# A nanobody against a Mug135-like C-terminal domain

The surface covered by this nanobody combined an acidic helical face with a strand-and-loop region rich in nonpolar side chains. It belonged to a Mug135-like C-terminal domain-containing protein from Phlebopus sp. FC_14. All structures and outcomes here come from computed predictions, and no affinity was measured.

Target sequence: MLFQQQQDQRFINVEARLDNTEARLDNMEAMLDNVEARLVDVTEISYQAFNRGCGDGTRVRYKIIPFRMPDGALALPQQFGLPLLVDVDIIEDLTDEQLNSYLDHYHVGRAGNLLRQTKIARLKGFVGCARRRDVPA

Starting nanobody: QVQLQESGGGLVEAGGSLRLSCLGSGLTFRIKFMGWFRQAPGKEREFVASITSKTGKTNYADSVKGRFTISRDNAKNTVYLQMSSLKPEDTAVYYCAGYGYFLRQVWGQGTQVTVSS

Structure prediction before any mutation:
Amino acid sequence: MLFQQQQDQRFINVEARLDNTEARLDNMEAMLDNVEARLVDVTEISYQAFNRGCGDGTRVRYKIIPFRMPDGALALPQQFGLPLLVDVDIIEDLTDEQLNSYLDHYHVGRAGNLLRQTKIARLKGFVGCARRRDVPA
Amino acid sequence: QVQLQESGGGLVEAGGSLRLSCLGSGLTFRIKFMGWFRQAPGKEREFVASITSKTGKTNYADSVKGRFTISRDNAKNTVYLQMSSLKPEDTAVYYCAGYGYFLRQVWGQGTQVTVSS
Repeated sequence: MLFQQQQDQRFINVEARLDNTEARLDNMEAMLDNVEARLVDVTEISYQAFNRGCGDGTRVRYKIIPFRMPDGALALPQQFGLPLLVDVDIIEDLTDEQLNSYLDHYHVGRAGNLLRQTKIARLKGFVGCARRRDVPA
Repeated sequence: QVQLQESGGGLVEAGGSLRLSCLGSGLTFRIKFMGWFRQAPGKEREFVASITSKTGKTNYADSVKGRFTISRDNAKNTVYLQMSSLKPEDTAVYYCAGYGYFLRQVWGQGTQVTVSS
């Protein structure tokens, strides 16, 4: 009787400690999600600023801005079969499907009937490419 | 050792179905989302489908939407890809991948899917 009550209490105590450990792990995961989200924000701003200094990207290539997936996970554009946007020529040569995919994954937004030229300008703006396609033919 | 192991590939006739499985074991970091990718001979690897670990939210490539379904069994630590209405252009090696924090990732060795006409 007394031995069984002591064993029952030990099981209850172990279960309580496991529950506390699980709660602490959940809290740590939430903190990691927040830290990663902030790093993505800082990386995006920093890479956009760097890219503004690269002109057309042909001499110093643009830095690749990662995608933010649902639940805050990061992914790279090449994992979605997309070419890396390392210069202005690649951006202008995207297929309509690739262009739409980039706008969607970067959350830049597009209306269904936007002109291709407008979509290109929005993507250039997001990447940090400040120069227009005003290069003389 | 192997952290992600694909299975379920094989030869199937057009219009047929296959179910791919991806078993995770010995993982060294928490996975935020799991995905399937494929690579046909002479082509670049392309995204097929993904599922987030926390909310179970799914995403699909346009080429497979409505034909493929990704799902997860947390008790078995397994992710599935149910492929239906298969076409010869679905022929590829299919890879399972897991993505963690800070761009950490792990890949399986791949399983061959061949769809005959």

Numbering runs sequentially along each chain rather than following an antibody scheme. Initially, the binder's Arg30, Lys32 and Lys54 formed salt bridges with the target helix carrying Glu29, Asp33 and Glu36, where binder Tyr101 and Phe102 also packed. The binder's Phe33, Thr52 and Leu103 met the target stretch from Met69 to Leu76, while its framework reached target Gln79 and Phe80.

Each variant was built on, and compared with, the current lead: the best design up to that point.

## T55S

In the modelling, T55S appeared roughly neutral for binding. The binder's CDR2 Thr55 had only grazed target Asp71, whereas serine hydrogen-bonded to it. That bond brought no evident advantage, and the starting design remained the lead.

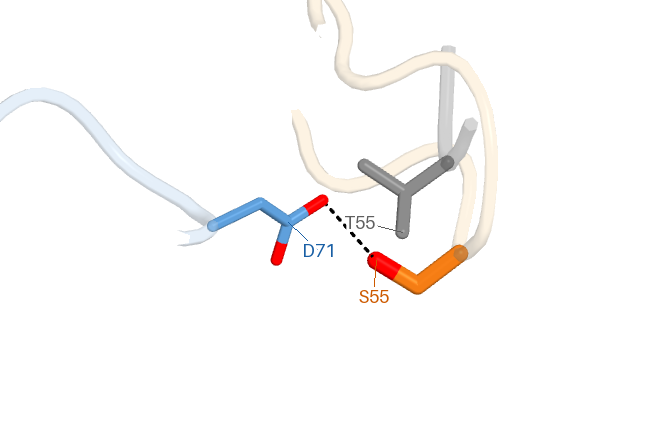
T55S beside target Asp71, with the old side chain gray, the new one orange and target residues blue. These views use one predicted model apiece and draw its polar contacts as dashes; the text counts only contacts that most of the models share.

## F102Y+L103I

The F102Y+L103I mutations compromised predicted affinity and were dropped. In CDR3, Phe102 had rested against target Val35, Glu36 and Leu39, and Leu103 against target Leu74 and Leu76. An added hydroxyl or altered branching may have fitted these largely greasy surfaces poorly, but the variant could not be placed reliably.

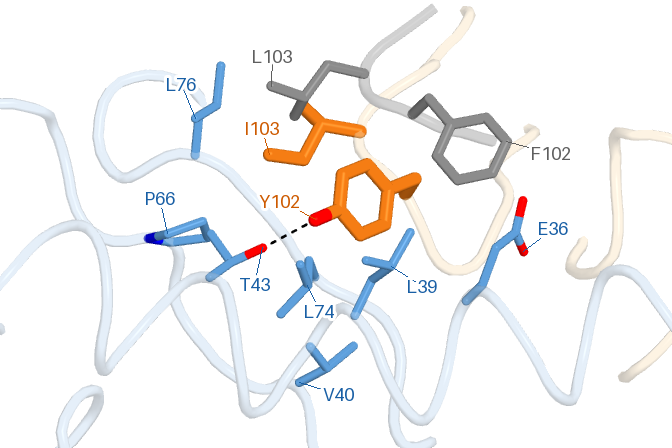
F102Y+L103I with target Glu36, Leu39, Leu74 and Leu76.

## K32I+F33W

Modelled with the target, K32I+F33W was seemingly a much weaker binder and was discarded. CDR1 Lys32 had formed salt bridges with target Asp33 and Glu36, which isoleucine cannot do. Tryptophan added bulk where binder Phe33 had met target Met69 and Ala73. With no trustworthy pose, either change could have been responsible.

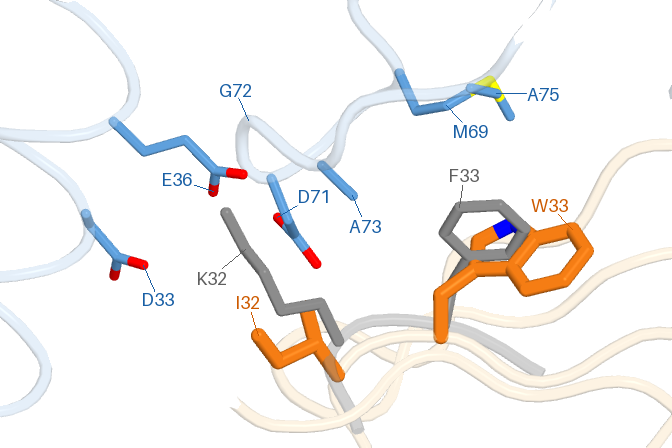
K32I+F33W laid onto the earlier pose, near target Asp33, Glu36, Met69 and Ala73.

## L103M+Q105L

L103M+Q105L is worth a look because it impaired predicted binding, leaving the lead unchanged. Flexible methionine replaced the CDR3 leucine lying against target Leu74 and Leu76, while binder Gln105, which had brushed target Gln79, lost its polar amide. The complex was too uncertain to reveal which mattered.

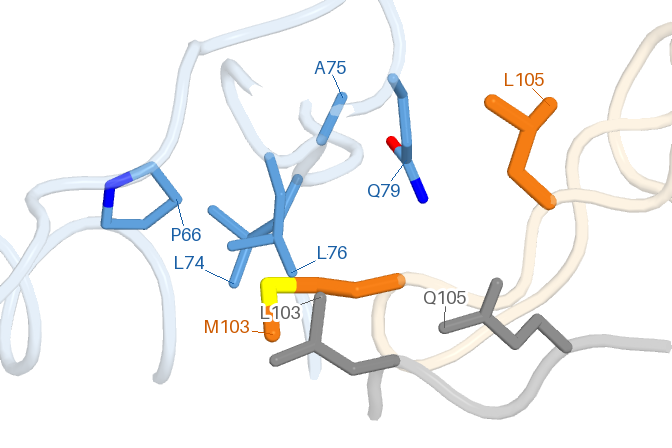
L103M+Q105L near target Leu74, Leu76 and Gln79.

## T55V+Y101L

According to the calculations, T55V+Y101L appeared to weaken binding, so it was set aside. Binder Tyr101 had packed along target Leu32, Asp33 and Glu36 and hydrogen-bonded to Asp33. Both mutations removed a hydroxyl near a target aspartate, a plausible cost, although no dependable pose emerged to support this.

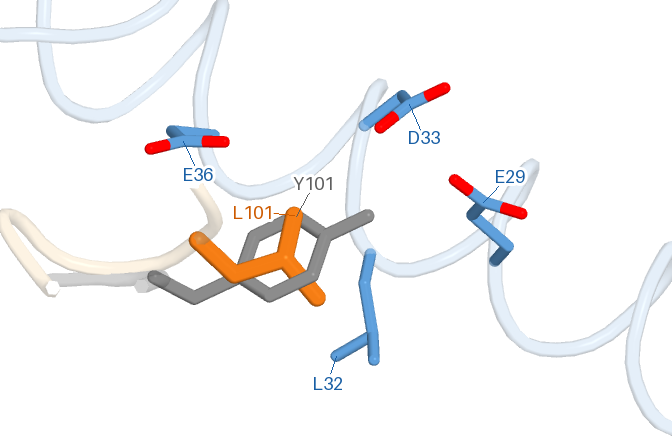
Y101L among target Glu29, Leu32, Asp33 and Glu36.

## S50Y

The S50Y mutation greatly boosted predicted affinity and became the current lead. CDR2 Ser50 had made no consistent contact, but tyrosine reached target Met69, Pro70 and Phe80. Its ring probably filled unused space against this hydrophobic patch. Nearby, binder Phe47 gained packing against target His105, although binder Lys32 lost its hydrogen bond to the backbone of target Gly72.

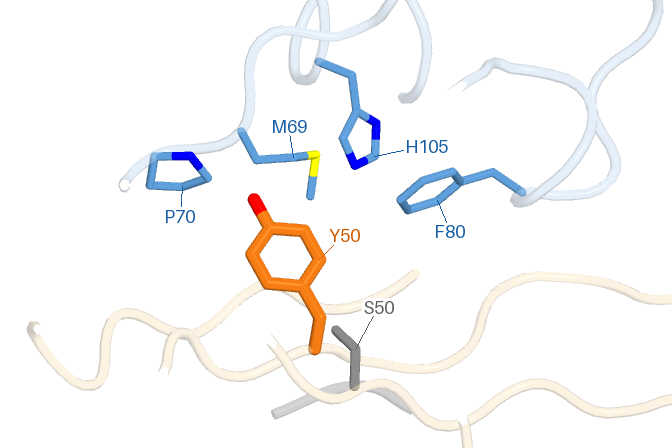
S50Y with target Met69, Pro70, Phe80 and His105.

## Y50N+N59H

The modelled Y50N+N59H variant was seemingly a weaker binder and was not kept. Binder Asn50 touched target Phe80 but no longer Met69 or Pro70, and binder Thr52 lost its hydrogen bond to target Asp71. The new CDR2 His59 packed against target Phe80 and His105, apparently without making up the difference.

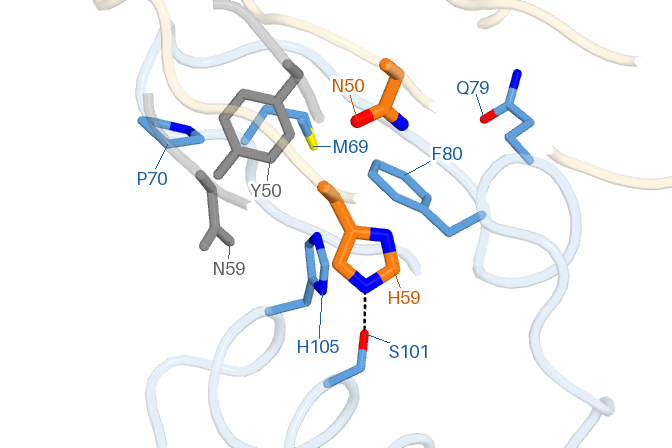
Y50N+N59H near target Met69, Pro70, Phe80 and His105.

## G100K+F102K

G100K+F102K deserves attention because it severely impaired predicted binding, and it went no further. Binder Gly100 had skimmed target Glu36, while binder Phe102 covered target Leu32, Val35 and Leu39. Lysines might seem suited to an acidic helix, but here they may have crowded CDR3 and sacrificed nonpolar packing. No reliable pose was found.

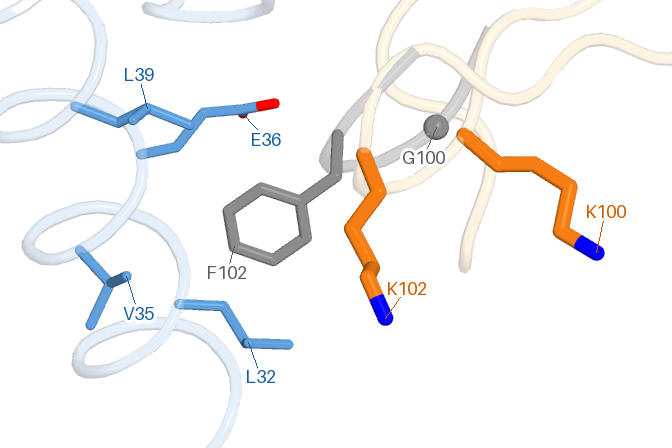
G100K+F102K laid onto the earlier pose, beside target Leu32, Val35, Glu36 and Leu39.

## F33Q

In the predictions, F33Q appeared to compromise binding heavily and was rejected. Binder Phe33 had packed against target Met69, Ala73 and Ala75, which glutamine only brushed. Binder Tyr50 and Thr52 also lost their packing against target Pro70. A polar amide on this nonpolar surface may have unsettled its neighbours.

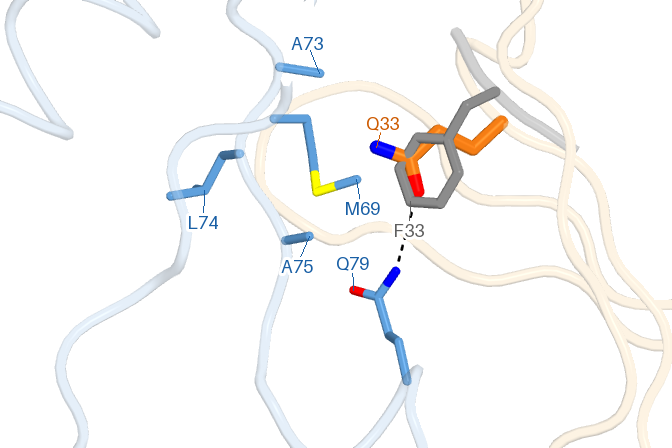
F33Q with target Met69, Ala73, Leu74, Ala75 and Gln79.

## R30N+F33P

The R30N+F33P mutations sharply reduced predicted affinity, so the lead stood. Asparagine could not reproduce the salt bridge from binder Arg30 to target Glu29, and proline may have distorted the backbone facing target Met69 and Ala73. Without a credible pose, these effects could not be separated.

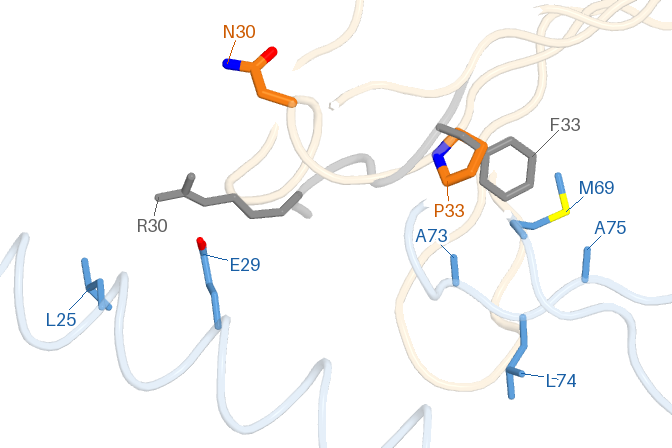
R30N+F33P near target Glu29, Met69, Ala73 and Ala75.

## R30A+Y50H

In its modelled complex, R30A+Y50H was seemingly a weaker binder and was not adopted. Binder Ala30 lost the salt bridge to target Glu29. Binder His50, like asparagine before it, kept target Phe80 but missed Met69 and Pro70, suggesting that a smaller, more polar ring could not span the patch.

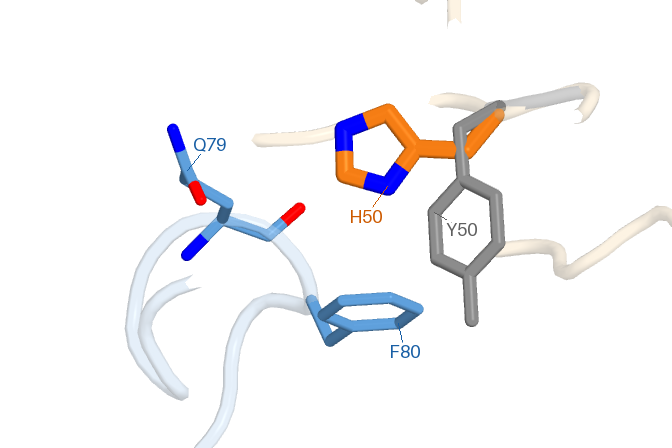
Y50H beside target Gln79 and Phe80, with the old binder laid onto the new pose.

## Y50S+Q105S

Y50S+Q105S is instructive because it greatly impaired predicted binding, and it too was dropped. Binder Ser105 gained a hydrogen bond to target Gln79, but Ser50 again made no lasting contact, and binder Thr55 and Lys57 lost their hold on target Asp71 and Pro70, respectively. Given the earlier gain from S50Y alone, the reversion was the likelier cause.

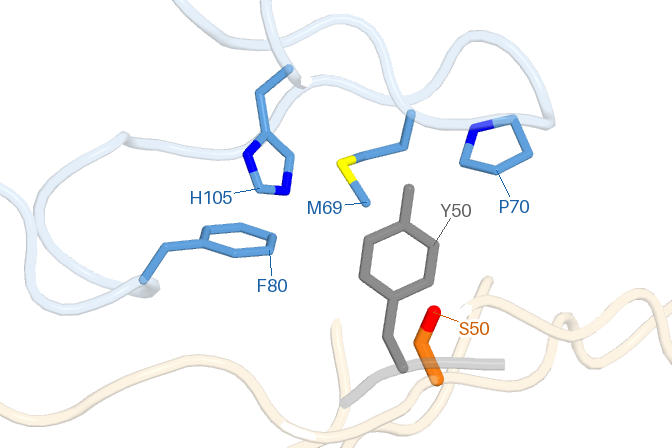
Y50S with target Met69, Pro70, Phe80 and His105.

## F33A

By the calculations, F33A appeared about neutral for binding and did not displace the lead. Alanine scarcely reached target Met69 and Ala73, but binder Tyr99 now packed against Met69, perhaps compensating. The ring was therefore seemingly dispensable, and glutamine's penalty more likely reflected what it introduced than what it removed.

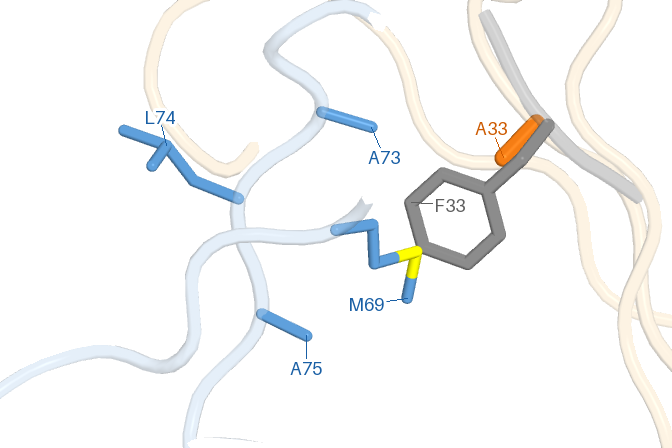
F33A near target Met69, Ala73, Leu74 and Ala75.

## R30N+T52H

The R30N+T52H mutations cut predicted affinity drastically and were abandoned. Besides removing the charge facing target Glu29, they replaced CDR2 Thr52, which had nestled against target Pro70 and hydrogen-bonded to Asp71. Histidine may have been too bulky there, but the pose was unreliable and neither mutation was tested alone.

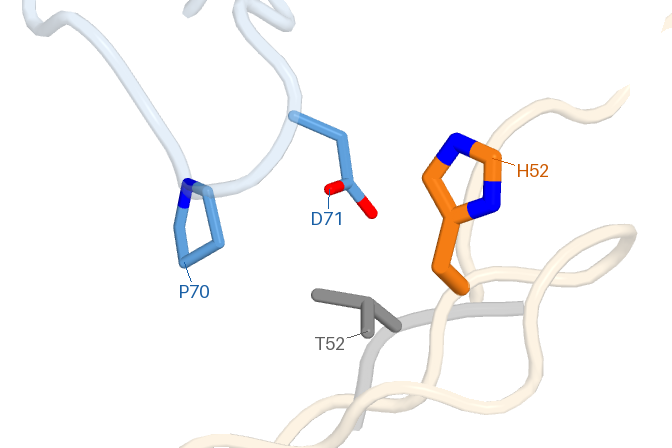
T52H beside target Pro70 and Asp71.

## Y99F+Y101R

Modelled in the complex, Y99F+Y101R was seemingly a stronger binder and became the current lead. Binder Phe99 packed against target Gln79 as tyrosine had. Binder Arg101 preserved packing on target Leu32 and a hydrogen bond to the Glu29 backbone, while adding salt bridges to Glu29 and Asp33. This charge match plausibly helped, although binder Lys32 lost its bridge to target Glu36 and the two mutations were never separated.

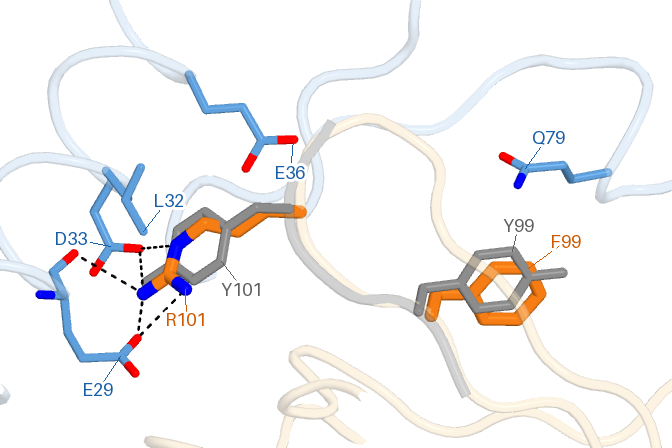
Y99F+Y101R with target Glu29, Leu32, Asp33, Glu36 and Gln79.

## F33A+Q105S

F33A+Q105S merits a look because it improved predicted binding, and both mutations were carried forward. Binder Ala33 kept contact with target Met69, and binder Ser105 hydrogen-bonded to target Gln79, as glutamine had in the lead. Binder Phe99 gained packing against target Met69 and Ala75, possibly using the vacated space, while binder Arg30 lost its salt bridge. F33A had been neutral earlier, so the gain could have depended on Ser105 or the altered CDR3.

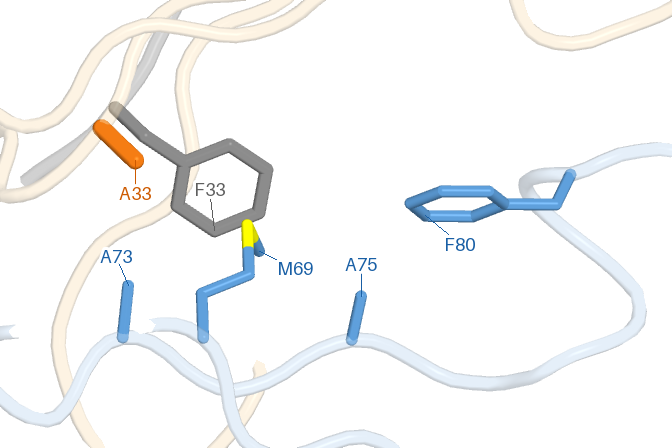
F33A with target Met69, Ala73, Ala75 and Phe80.

## The final design

The best design overall combined F33A+S50Y+Y99F+Y101R+Q105S. Its interface was modelled with confidence, and its predicted binding far exceeded that of the start.

Final nanobody: QVQLQESGGGLVEAGGSLRLSCLGSGLTFRIKAMGWFRQAPGKEREFVAYITSKTGKTNYADSVKGRFTISRDNAKNTVYLQMSSLKPEDTAVYYCAGFGRFLRSVWGQGTQVTVSS

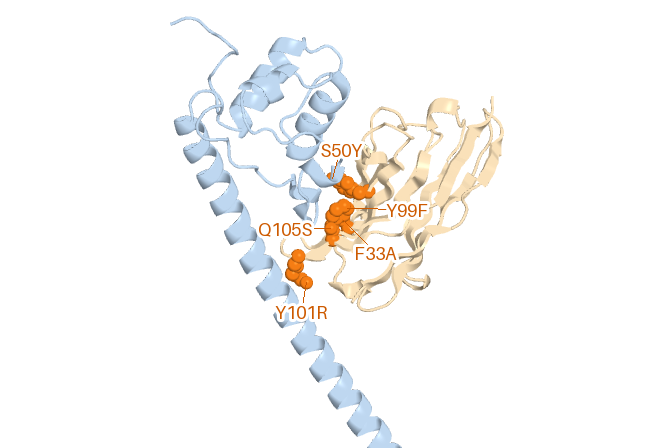
The whole final complex, with the target pale blue, the binder pale orange and side chains differing from the start as orange spheres.

## What this target wants from a binder

Most clearly, the predictions favored a large aromatic residue, tyrosine, at binder position 50, against target Met69 and Pro70. Along the target's acidic Glu29, Asp33 and Glu36, they favored positive charge from binder Lys32 and Arg101. Nonpolar packing came from binder Phe99 on target Met69 and Ala75, Leu103 on target Leu74 and Leu76, and Phe102 against the helix. Small hydroxyl-bearing residues at binder positions 52 and 55 suited target Asp71, as serine at 105 suited target Gln79. Alanine sufficed at binder position 33.

The predictions disfavored glutamine at binder position 33 and smaller polar residues at 50. With less certainty, because the mutations came in pairs, they also argued against removing the charge at 32, adding bulk at 52, placing lysines at 100 and 102, and replacing Leu103.